# Side-chain chemistry at a nanobody interface with ribonuclease VapC

A surface that mixes hydrocarbon with charge poses a double problem: a binder must cover the nonpolar groups without stripping water from polar ones that it cannot pair. The site studied here, on the ribonuclease VapC from Sphingobacteriaceae, was of this kind. Its helices placed aromatic and aliphatic side chains beside lysine and glutamate, while the neighboring N-terminus, loops and strands offered further hydrophobic groups and accessible backbone.

Target sequence: MNIILVDTSVWVNFFKGNSTRSSLHLKQSLSNTLVATCPTIVQEVLQGVRLDQDFAKIKSMFDETMQLREDQYQLSIESAILYRKLRSVGVTIRKPNDCLIATYAIKNNLAVLHDDKDFDFIAANSELRIVKP

Starting nanobody sequence: EVQLVESGGGLVQPGRSLTLSCAASGFTLSDHISGWYRQAPGKQRELVAAIYDDETAYADSVKGRFTISRDNAKNSIYLQMNSLRPEDTALYYCAKFPSPDGDDVVGGLLKYWGQGTQVTVSS

Backbone model:
């Protein structure tokens, strides 16, 4: 069974109707792919939703995803270690939450579907796998 | 009309087994991901097991204890639940995953649900 972690960048493009390779990949694979989420992604997507009726629908969709759960303290330490490793090789991740999301994916052995090139830099310097649409 | 009808729930003792059934009508199960979700009182609905094209996925909490299967001739899926624990107590739902060709972007992501069958694990 194919299981992917869909990053906030893809959800935003998907809901806005922006056709990227990743947002089209999500649309085309919904019948044969399990979608995972994590708390960070849920917060980032939902906080940007303006209309209450859209918020309710999107929350209901997230309630139905495979919700990743991790020990938050341990996850925070591992995410910080990842960030420091990337910085040591000259890669500065612009959004600290990308390291947190990447750590969720690594710990659960999932590939990330993304529209944020920082995940390509993380994958080049870690165990992170990315979906290549 | 799409319908999903769950059955096989009941009261069982810890350590025992139970088989849930879901009969589908109005669509062909093998064309979609199908699966089992559960909802305990006061908790969110969570994925238990999914099946597509003979591939399966399981929540970590049930791996090694639960097995999903499909019978295409009966247009049905099943959940074999072994070594049941009190924390498995929940309303169990059969679900059909969405079709990718819907007009409503958000609504097209929502699943179809049955009415559920109650499983209670208690001494």
């Amino acid at each position: 069974m194919n299981i992917i972690l869909v990053d906030t960048s893809v959800w935003v493009n998907f809901f806005k109707g922006n056709s990227t390779r990743s947002s089209l990949h999500l649309k085309q694979s919904l019948s044969n792919t399990l979608v995972a989420t994590c708390p960070t992604i849920v917060q980032e997507v939902l906080q940007g939703v303006r209309l209450d009726q859209d918020f309710a629908k999107i929350k209901s969709m997230f309630d139905e995803t495979m919700q990743l759960r991790e020990d938050q303290y341990q996850l925070s330490i591992e995410s910080a270690i990842l960030y420091r490793k990337l910085r040591s090789v000259g890669v500065t991740i612009r959004k600290p939450n990308d390291c947190l999301i990447a750590t969720y994916a690594i710990k659960n052995n999932l590939a990330v579907l993304h529209d944020d090139k920082d995940f390509d830099f993380i994958a080049a310097n870690s165990e992170l796998r990315i979906v290549k649409p | 009309e799409v319908q999903l009808v769950e059955s096989g729930g009941g009261l069982v003792q810890p350590g025992r087994s139970l088989t849930l059934s879901c009969a589908a009508s109005g669509f062909t199960l093998s064309d979609h991901i199908s699966g089992w979700y559960r909802q305990a009182p006061g908790k969110q609905r969570e994925l238990v097991a999914a099946i597509y094209d003979d591939e399966t996925a399981y929540a970590d909490s049930v791996k090694g204890r639960f097995t999903i299967s499909r019978d295409n001739a009966k247009n049905s899926i099943y959940l074999q639940m072994n070594s049941l624990r009190p924390e498995d107590t929940a309303l169990y739902y059969c679900a059909k995953f969405p079709s990718p060709d819907g007009d409503d972007v958000v609504g097209g992501l929502l699943k179809y649900w049955g009415q559920g069958t109650q499983v209670t694990v208690s001494s």

All structures were predicted, and every outcome was computed from the modelled interface rather than measured. Residues are numbered sequentially along each chain, not by an antibody scheme, and belong to the binder unless marked as the target's.

In the starting model, CDR1 and CDR2 met the target's N-terminus and its segment from Ser31 to Leu34. CDR3 lay across the helices, and Tyr37, Lys111 and Trp113 made polar contacts with target Glu64. Each mutant was built from, and compared with, the best design so far, called the reference.

## The target's N-terminus and adjoining surface

Predicted binding after Tyr52→Gly in CDR2 and Leu110→Trp in CDR3 deteriorated sharply, and the starting design remained the reference. Tyr52 had rested against target Met1 and Asn32, and Leu110 against target Met61. The mutant could not be placed reliably on the target, so a cavity at one position could not be distinguished from crowding at the other.

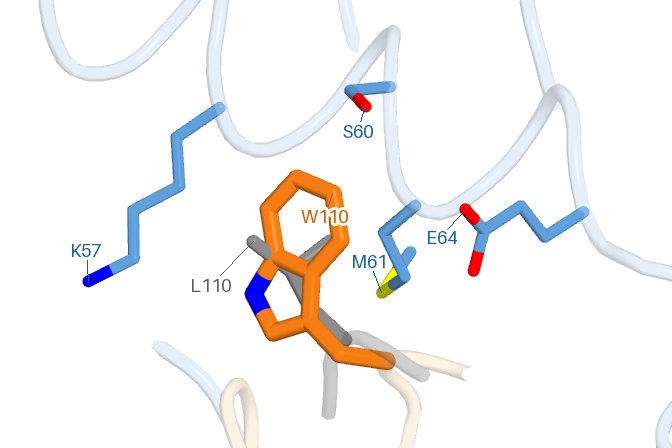
Leu110→Trp is shown beside target Lys57, Ser60, Met61 and Glu64, with the old side chain gray, the new one orange and the target's residues blue. Here and below, any dashes link polar atoms that lie close in one sampled model; some don't hold up in repeat predictions, and the text doesn't count them.

For His32→Gly in CDR1 with Tyr52→Leu, the computed effect on binding was favorable, and this mutant became the reference. Leucine kept the contacts with target Met1 and Asn32, while residue 32 only grazed target Ser31 in either form. A compact aliphatic group may have suited the flexible methionine, but the unchanged contacts did not explain the gain or assign it to either mutation.

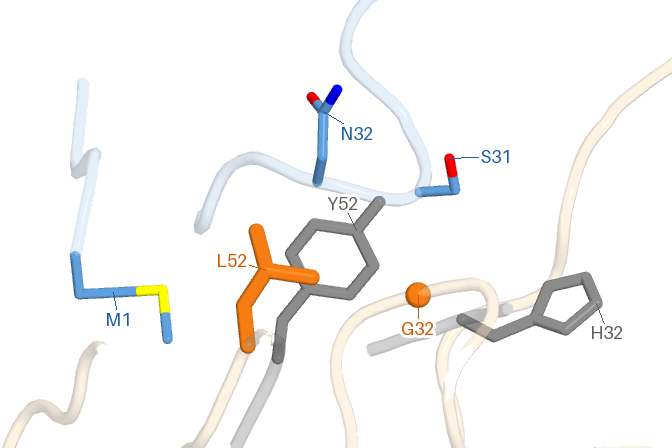
Tyr52→Leu and His32→Gly are shown with target Met1, Ser31 and Asn32.

With Ala50→Val and Glu55→Phe, both in CDR2, binding was expected to be severely compromised, and neither was kept. Ala50 had touched target Leu34, and Glu55 had lain against target Met1 while hydrogen-bonding to its backbone. Phenylalanine cannot form that bond and valine needs more room than alanine, but without a dependable model of the complex both explanations remained conjecture.

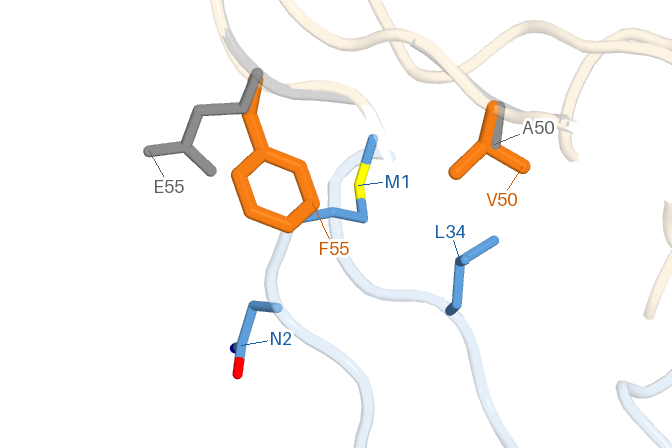
Glu55→Phe and Ala50→Val are overlaid on the earlier design's pose, near target Met1, Asn2 and Leu34.

The mutant carrying Ile51→Leu and Leu52→Tyr showed greatly diminished predicted binding and was set aside. Ile51 had scarcely reached target Met1, whereas Leu52 had contacted target Met1 and Asn32. No convincing binding geometry emerged. Since the starting design had accommodated Tyr52, the cause may have been Leu51, or tyrosine in combination with Gly32.

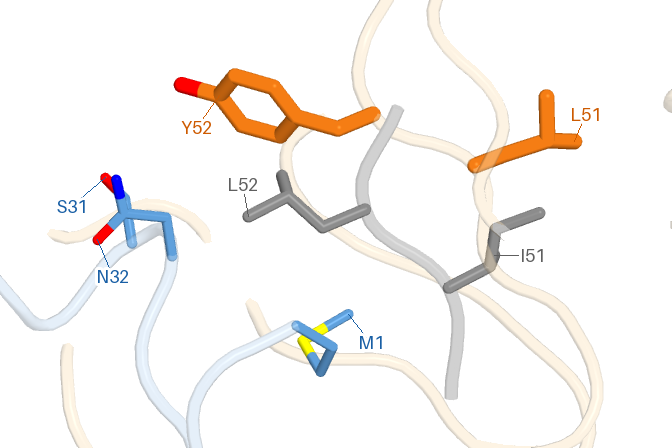
Leu52→Tyr and Ile51→Leu appear beside target Met1, Ser31 and Asn32.

After Glu55→Trp alone, modelled binding deteriorated, so glutamate stayed. The indole settled against target Asn2, giving up both the packing and the backbone hydrogen bond with target Met1. Ile33, Leu52 and Ala57 also lost contact with that methionine, suggesting that Glu55 helped hold the target's terminus where its neighbors could enclose it.

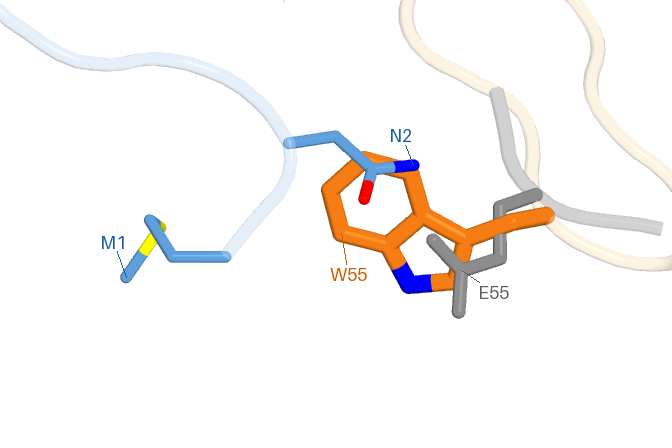
Glu55→Trp is shown with target Met1 and Asn2.

The predicted effect of Ile33→Thr in CDR1 on binding was strongly unfavorable, and the reference stood. Ile33 had contacted target Met1 and the whole target segment from Ser31 to Leu34, with a main-chain hydrogen bond to target Ser31. The mutant gave no trustworthy pose. Threonine is also β-branched, but is shorter and polar, and probably covered this surface poorly.

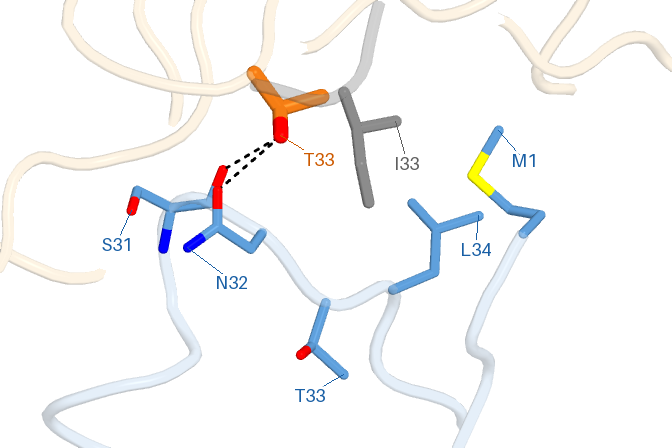
Ile33→Thr is drawn among target Met1, Ser31, Asn32, Thr33 and Leu34.

## The helix around target Met61 and the neighboring strands

With Leu110→His, binding was expected to be essentially untouched, and leucine was retained. Histidine lost the contact with target Met61 and found no stable replacement, and the hydrogen bond from the Lys111 backbone to target Glu64 disappeared. Those interactions thus seemed dispensable in this background.

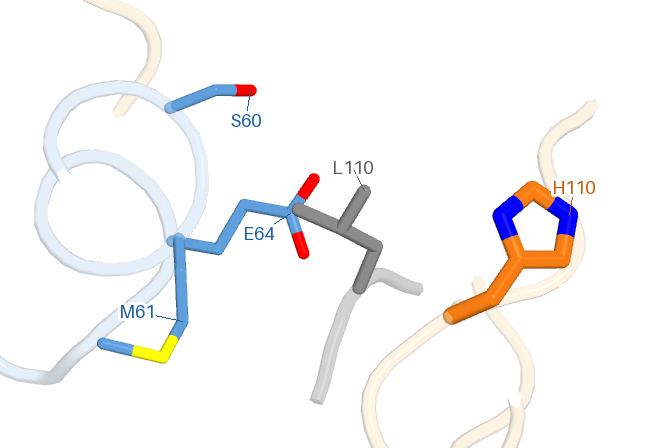
Leu110→His is shown beside target Ser60, Met61 and Glu64.

The CDR2 mutant Ala57→Leu showed enhanced predicted binding and became the reference. Alanine had touched target Met1, whereas leucine reached target Ile3 on a strand, and Ala50 gained contact with the methionine. The longer side chain plausibly helped by burying hydrophobic surface beyond the reach of a methyl group.

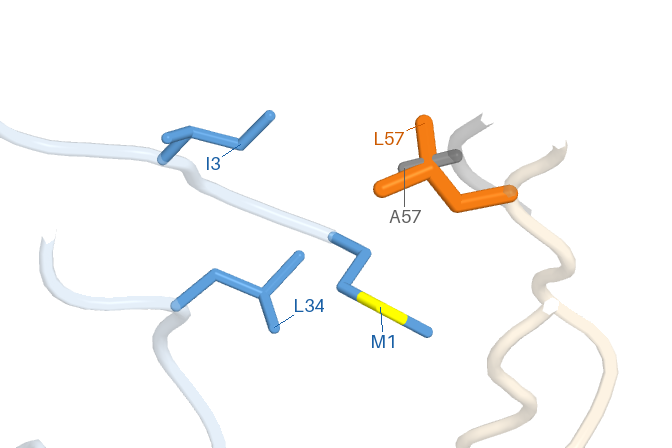
Ala57→Leu appears with target Met1, Ile3 and Leu34.

Computed binding after Glu55→Ile and the CDR3 mutation Leu109→Pro deteriorated greatly, and both were discarded. Glu55 had bonded to the backbone of target Met1, and Leu109 had nestled among target Phe14, Leu30 and Met61. Isoleucine lacks the carboxylate, while proline offers less reach and constrains the loop. Either could have been responsible, since the mutant's placement was too uncertain to interpret.

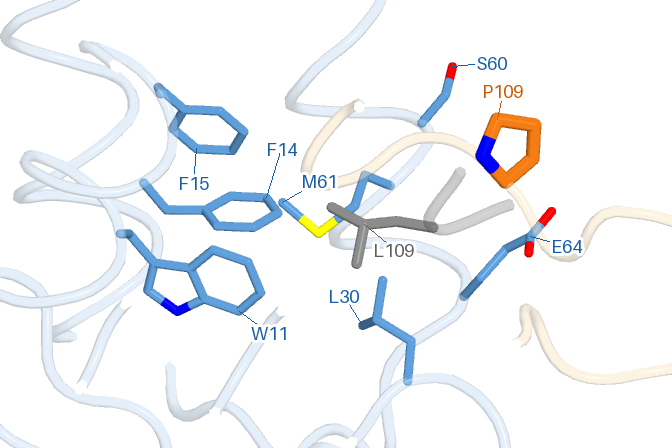
Leu109→Pro is overlaid on the earlier design's pose, among target Trp11, Phe14, Phe15, Leu30 and Met61.

For Leu57→Val with Phe97→Leu in CDR3, the modelled effect on binding was highly unfavorable, leaving the reference unchanged. Val57 still reached target Ile3 and also touched target Met1, and Leu97 kept the contact with target Leu34. Farther away, Leu110 parted from target Ser60 and Met61. The smaller side chains may have altered how the binder sat, although the contacts did not account for so large a loss.

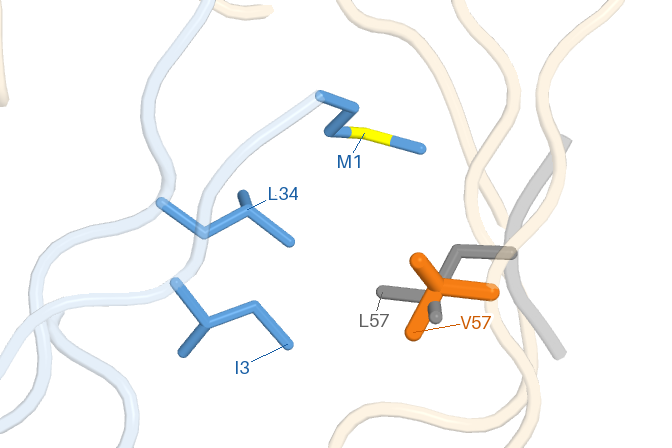
Leu57→Val is shown with target Met1, Ile3 and Leu34.

With Leu110→Asp alone, binding was predicted to be badly compromised, so leucine again stayed. In this reference it contacted target Ser60, Met61 and Glu64. Aspartate made no lasting contact, and both backbone-mediated hydrogen bonds between Lys111 and target Glu64 were lost. Because histidine had surrendered packing here at little cost, repulsion between the new carboxylate and target Glu64 was the likelier cause.

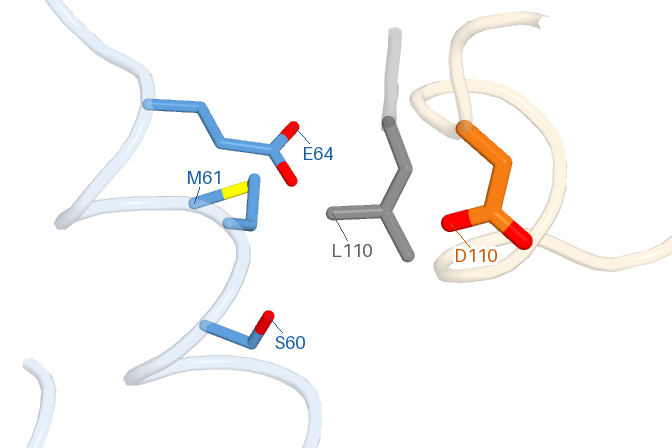
Leu110→Asp is drawn beside target Ser60, Met61 and Glu64.

## The target's Ser31 loop and aromatic patch

The mutant combining Ile33→Phe with Gly108→Arg in CDR3 showed much diminished predicted binding and was not pursued. Phe33 kept isoleucine's packing partners and added target Leu34, but lost the main-chain hydrogen bond to target Ser31. Arg108, like glycine, merely brushed target Leu30. Pro98 gained contact with target Leu30 and Ser31, while Ala50, Phe97 and Leu110 separated from target Met1, Leu34 and Glu64, respectively. The ring may have displaced the loops, though a cost from arginine could not be excluded.

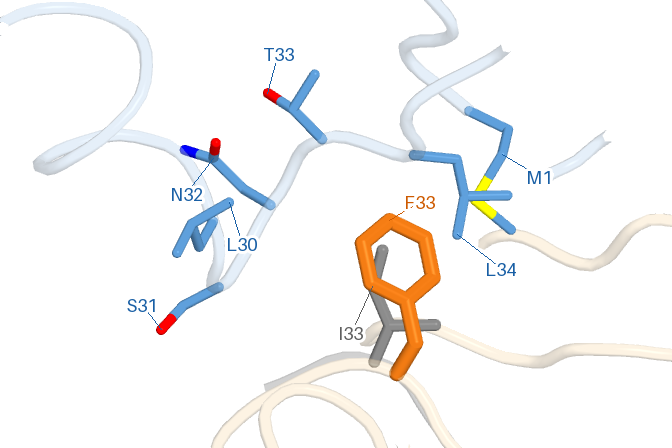
Ile33→Phe appears among target Met1, Leu30, Ser31, Asn32, Thr33 and Leu34.

Modelled binding after Val105→Phe in CDR3 remained comparable, and valine was kept. Valine had touched target Phe14 and Phe15, whereas phenylalanine met only the former. The position apparently had room for a ring but gained nothing from it.

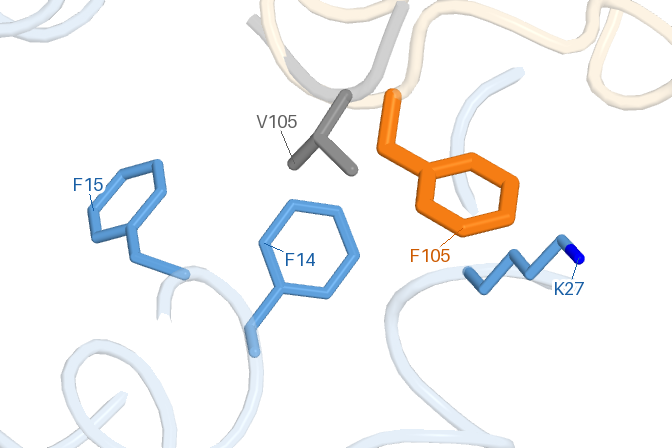
Val105→Phe is shown with target Phe14, Phe15 and Lys27.

## The CDR2 face and the target's flanking lysines

The computed effect of Leu57→Tyr with Gly102→Asp in CDR3 on binding was favorable, and both entered the reference. Where leucine had reached only target Ile3, tyrosine spanned target Met1, Ile3, Leu34 and Met66. Asp102 turned a marginal contact with target Lys27 into a salt bridge, although Leu110 no longer touched target Glu64. Broader hydrophobic burial and charge pairing were both plausible benefits, and their shares could not be separated.

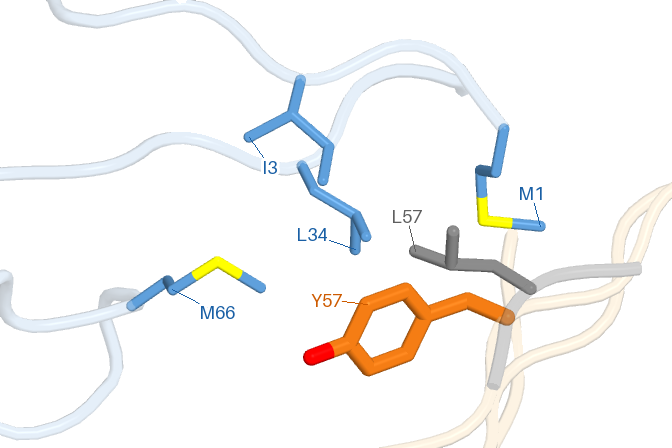
Leu57→Tyr is drawn with target Met1, Ile3, Leu34 and Met66.

With the CDR3 mutations Pro100→Met and Val106→Thr, binding was expected to be compromised, and neither was adopted. Proline had rested on target Lys27 and Leu30, but methionine only skimmed target Lys27 and Gln28. Thr106 retained target Lys57 while losing valine's contacts with target Phe15 and Ile58, and a salt bridge between Asp104 and target Lys57 also vanished. A looser loop, a hydroxyl facing nonpolar groups, or both could explain the decline.

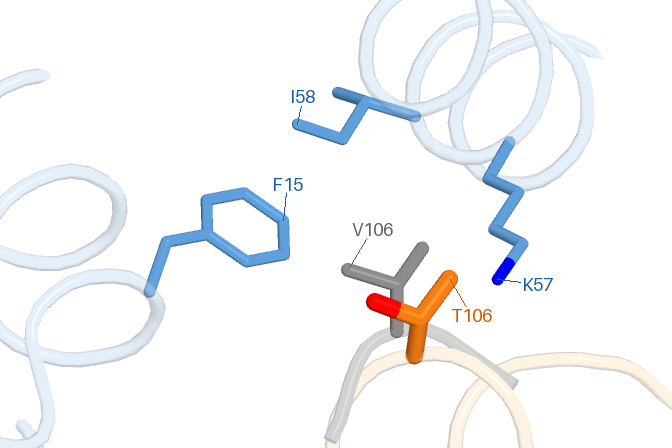
Val106→Thr appears beside target Phe15, Lys57 and Ile58.

The mutant bearing Leu52→Phe and Leu110→Thr showed diminished predicted binding and did not replace the reference. Phe52 kept the contacts with target Met1 and Asn32, whereas Thr110 left target Ser60 and Met61 and hardly reached target Glu64. Ile33 gained packing against target Ser31, but Pro100 lost target Leu30, Val106 lost target Ile58, and the Asp104 salt bridge broke. This suggested a general loosening of CDR3, which either mutation might have caused.

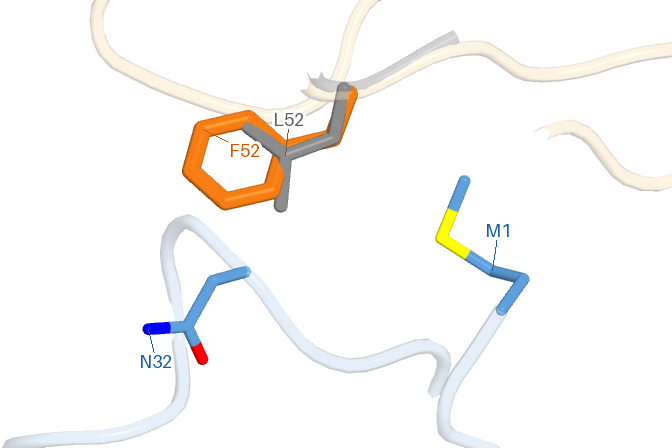
Leu52→Phe is shown with target Met1 and Asn32.

## The interface as a whole

The best design carried His32→Gly, Tyr52→Leu, Ala57→Tyr and Gly102→Asp. Its predicted binding ranked far above that of the starting nanobody, and its interface was modelled with confidence.

Final sequence: EVQLVESGGGLVQPGRSLTLSCAASGFTLSDGISGWYRQAPGKQRELVAAILDDETYYADSVKGRFTISRDNAKNSIYLQMNSLRPEDTALYYCAKFPSPDDDDVVGGLLKYWGQGTQVTVSS

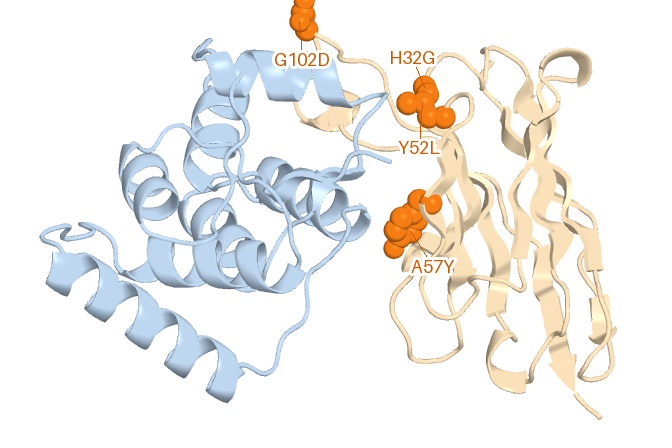
The whole final complex is shown with the target pale blue, the binder pale orange and the side chains that differ from the start as orange spheres.

Around the target's N-terminus, the predictions favored isoleucine at binder position 33, with its main-chain bond to target Ser31, and a large side chain at 57 to cover target Ile3 and its hydrophobic neighbors. Leucine was preferred at 52 and phenylalanine at 97, though only on the evidence of paired mutations. Glutamate at 55 fared better than every hydrophobic replacement tried, even though its bond to target Met1 was not among the final contacts.

Across the helices, the favored design placed nonpolar Pro100, Val105, Val106 and Leu109 on the patch around target Phe14, Phe15, Leu30 and Met61. Asp102 and Asp104 paired with target Lys27 and Lys57, while Lys111 and Trp113 held target Glu64. Phenylalanine at 105 and histidine at 110 were tolerated without benefit.

The predictions argued most directly against threonine at 33, tryptophan at 55 and aspartate at 110, beside target Glu64. Paired mutations also advised caution with a ring at 33, a polar group at 106 and proline at 109. Overall, they favored a binder that fitted hydrophobic side chains closely to both nonpolar patches and met the surrounding charges with their opposites.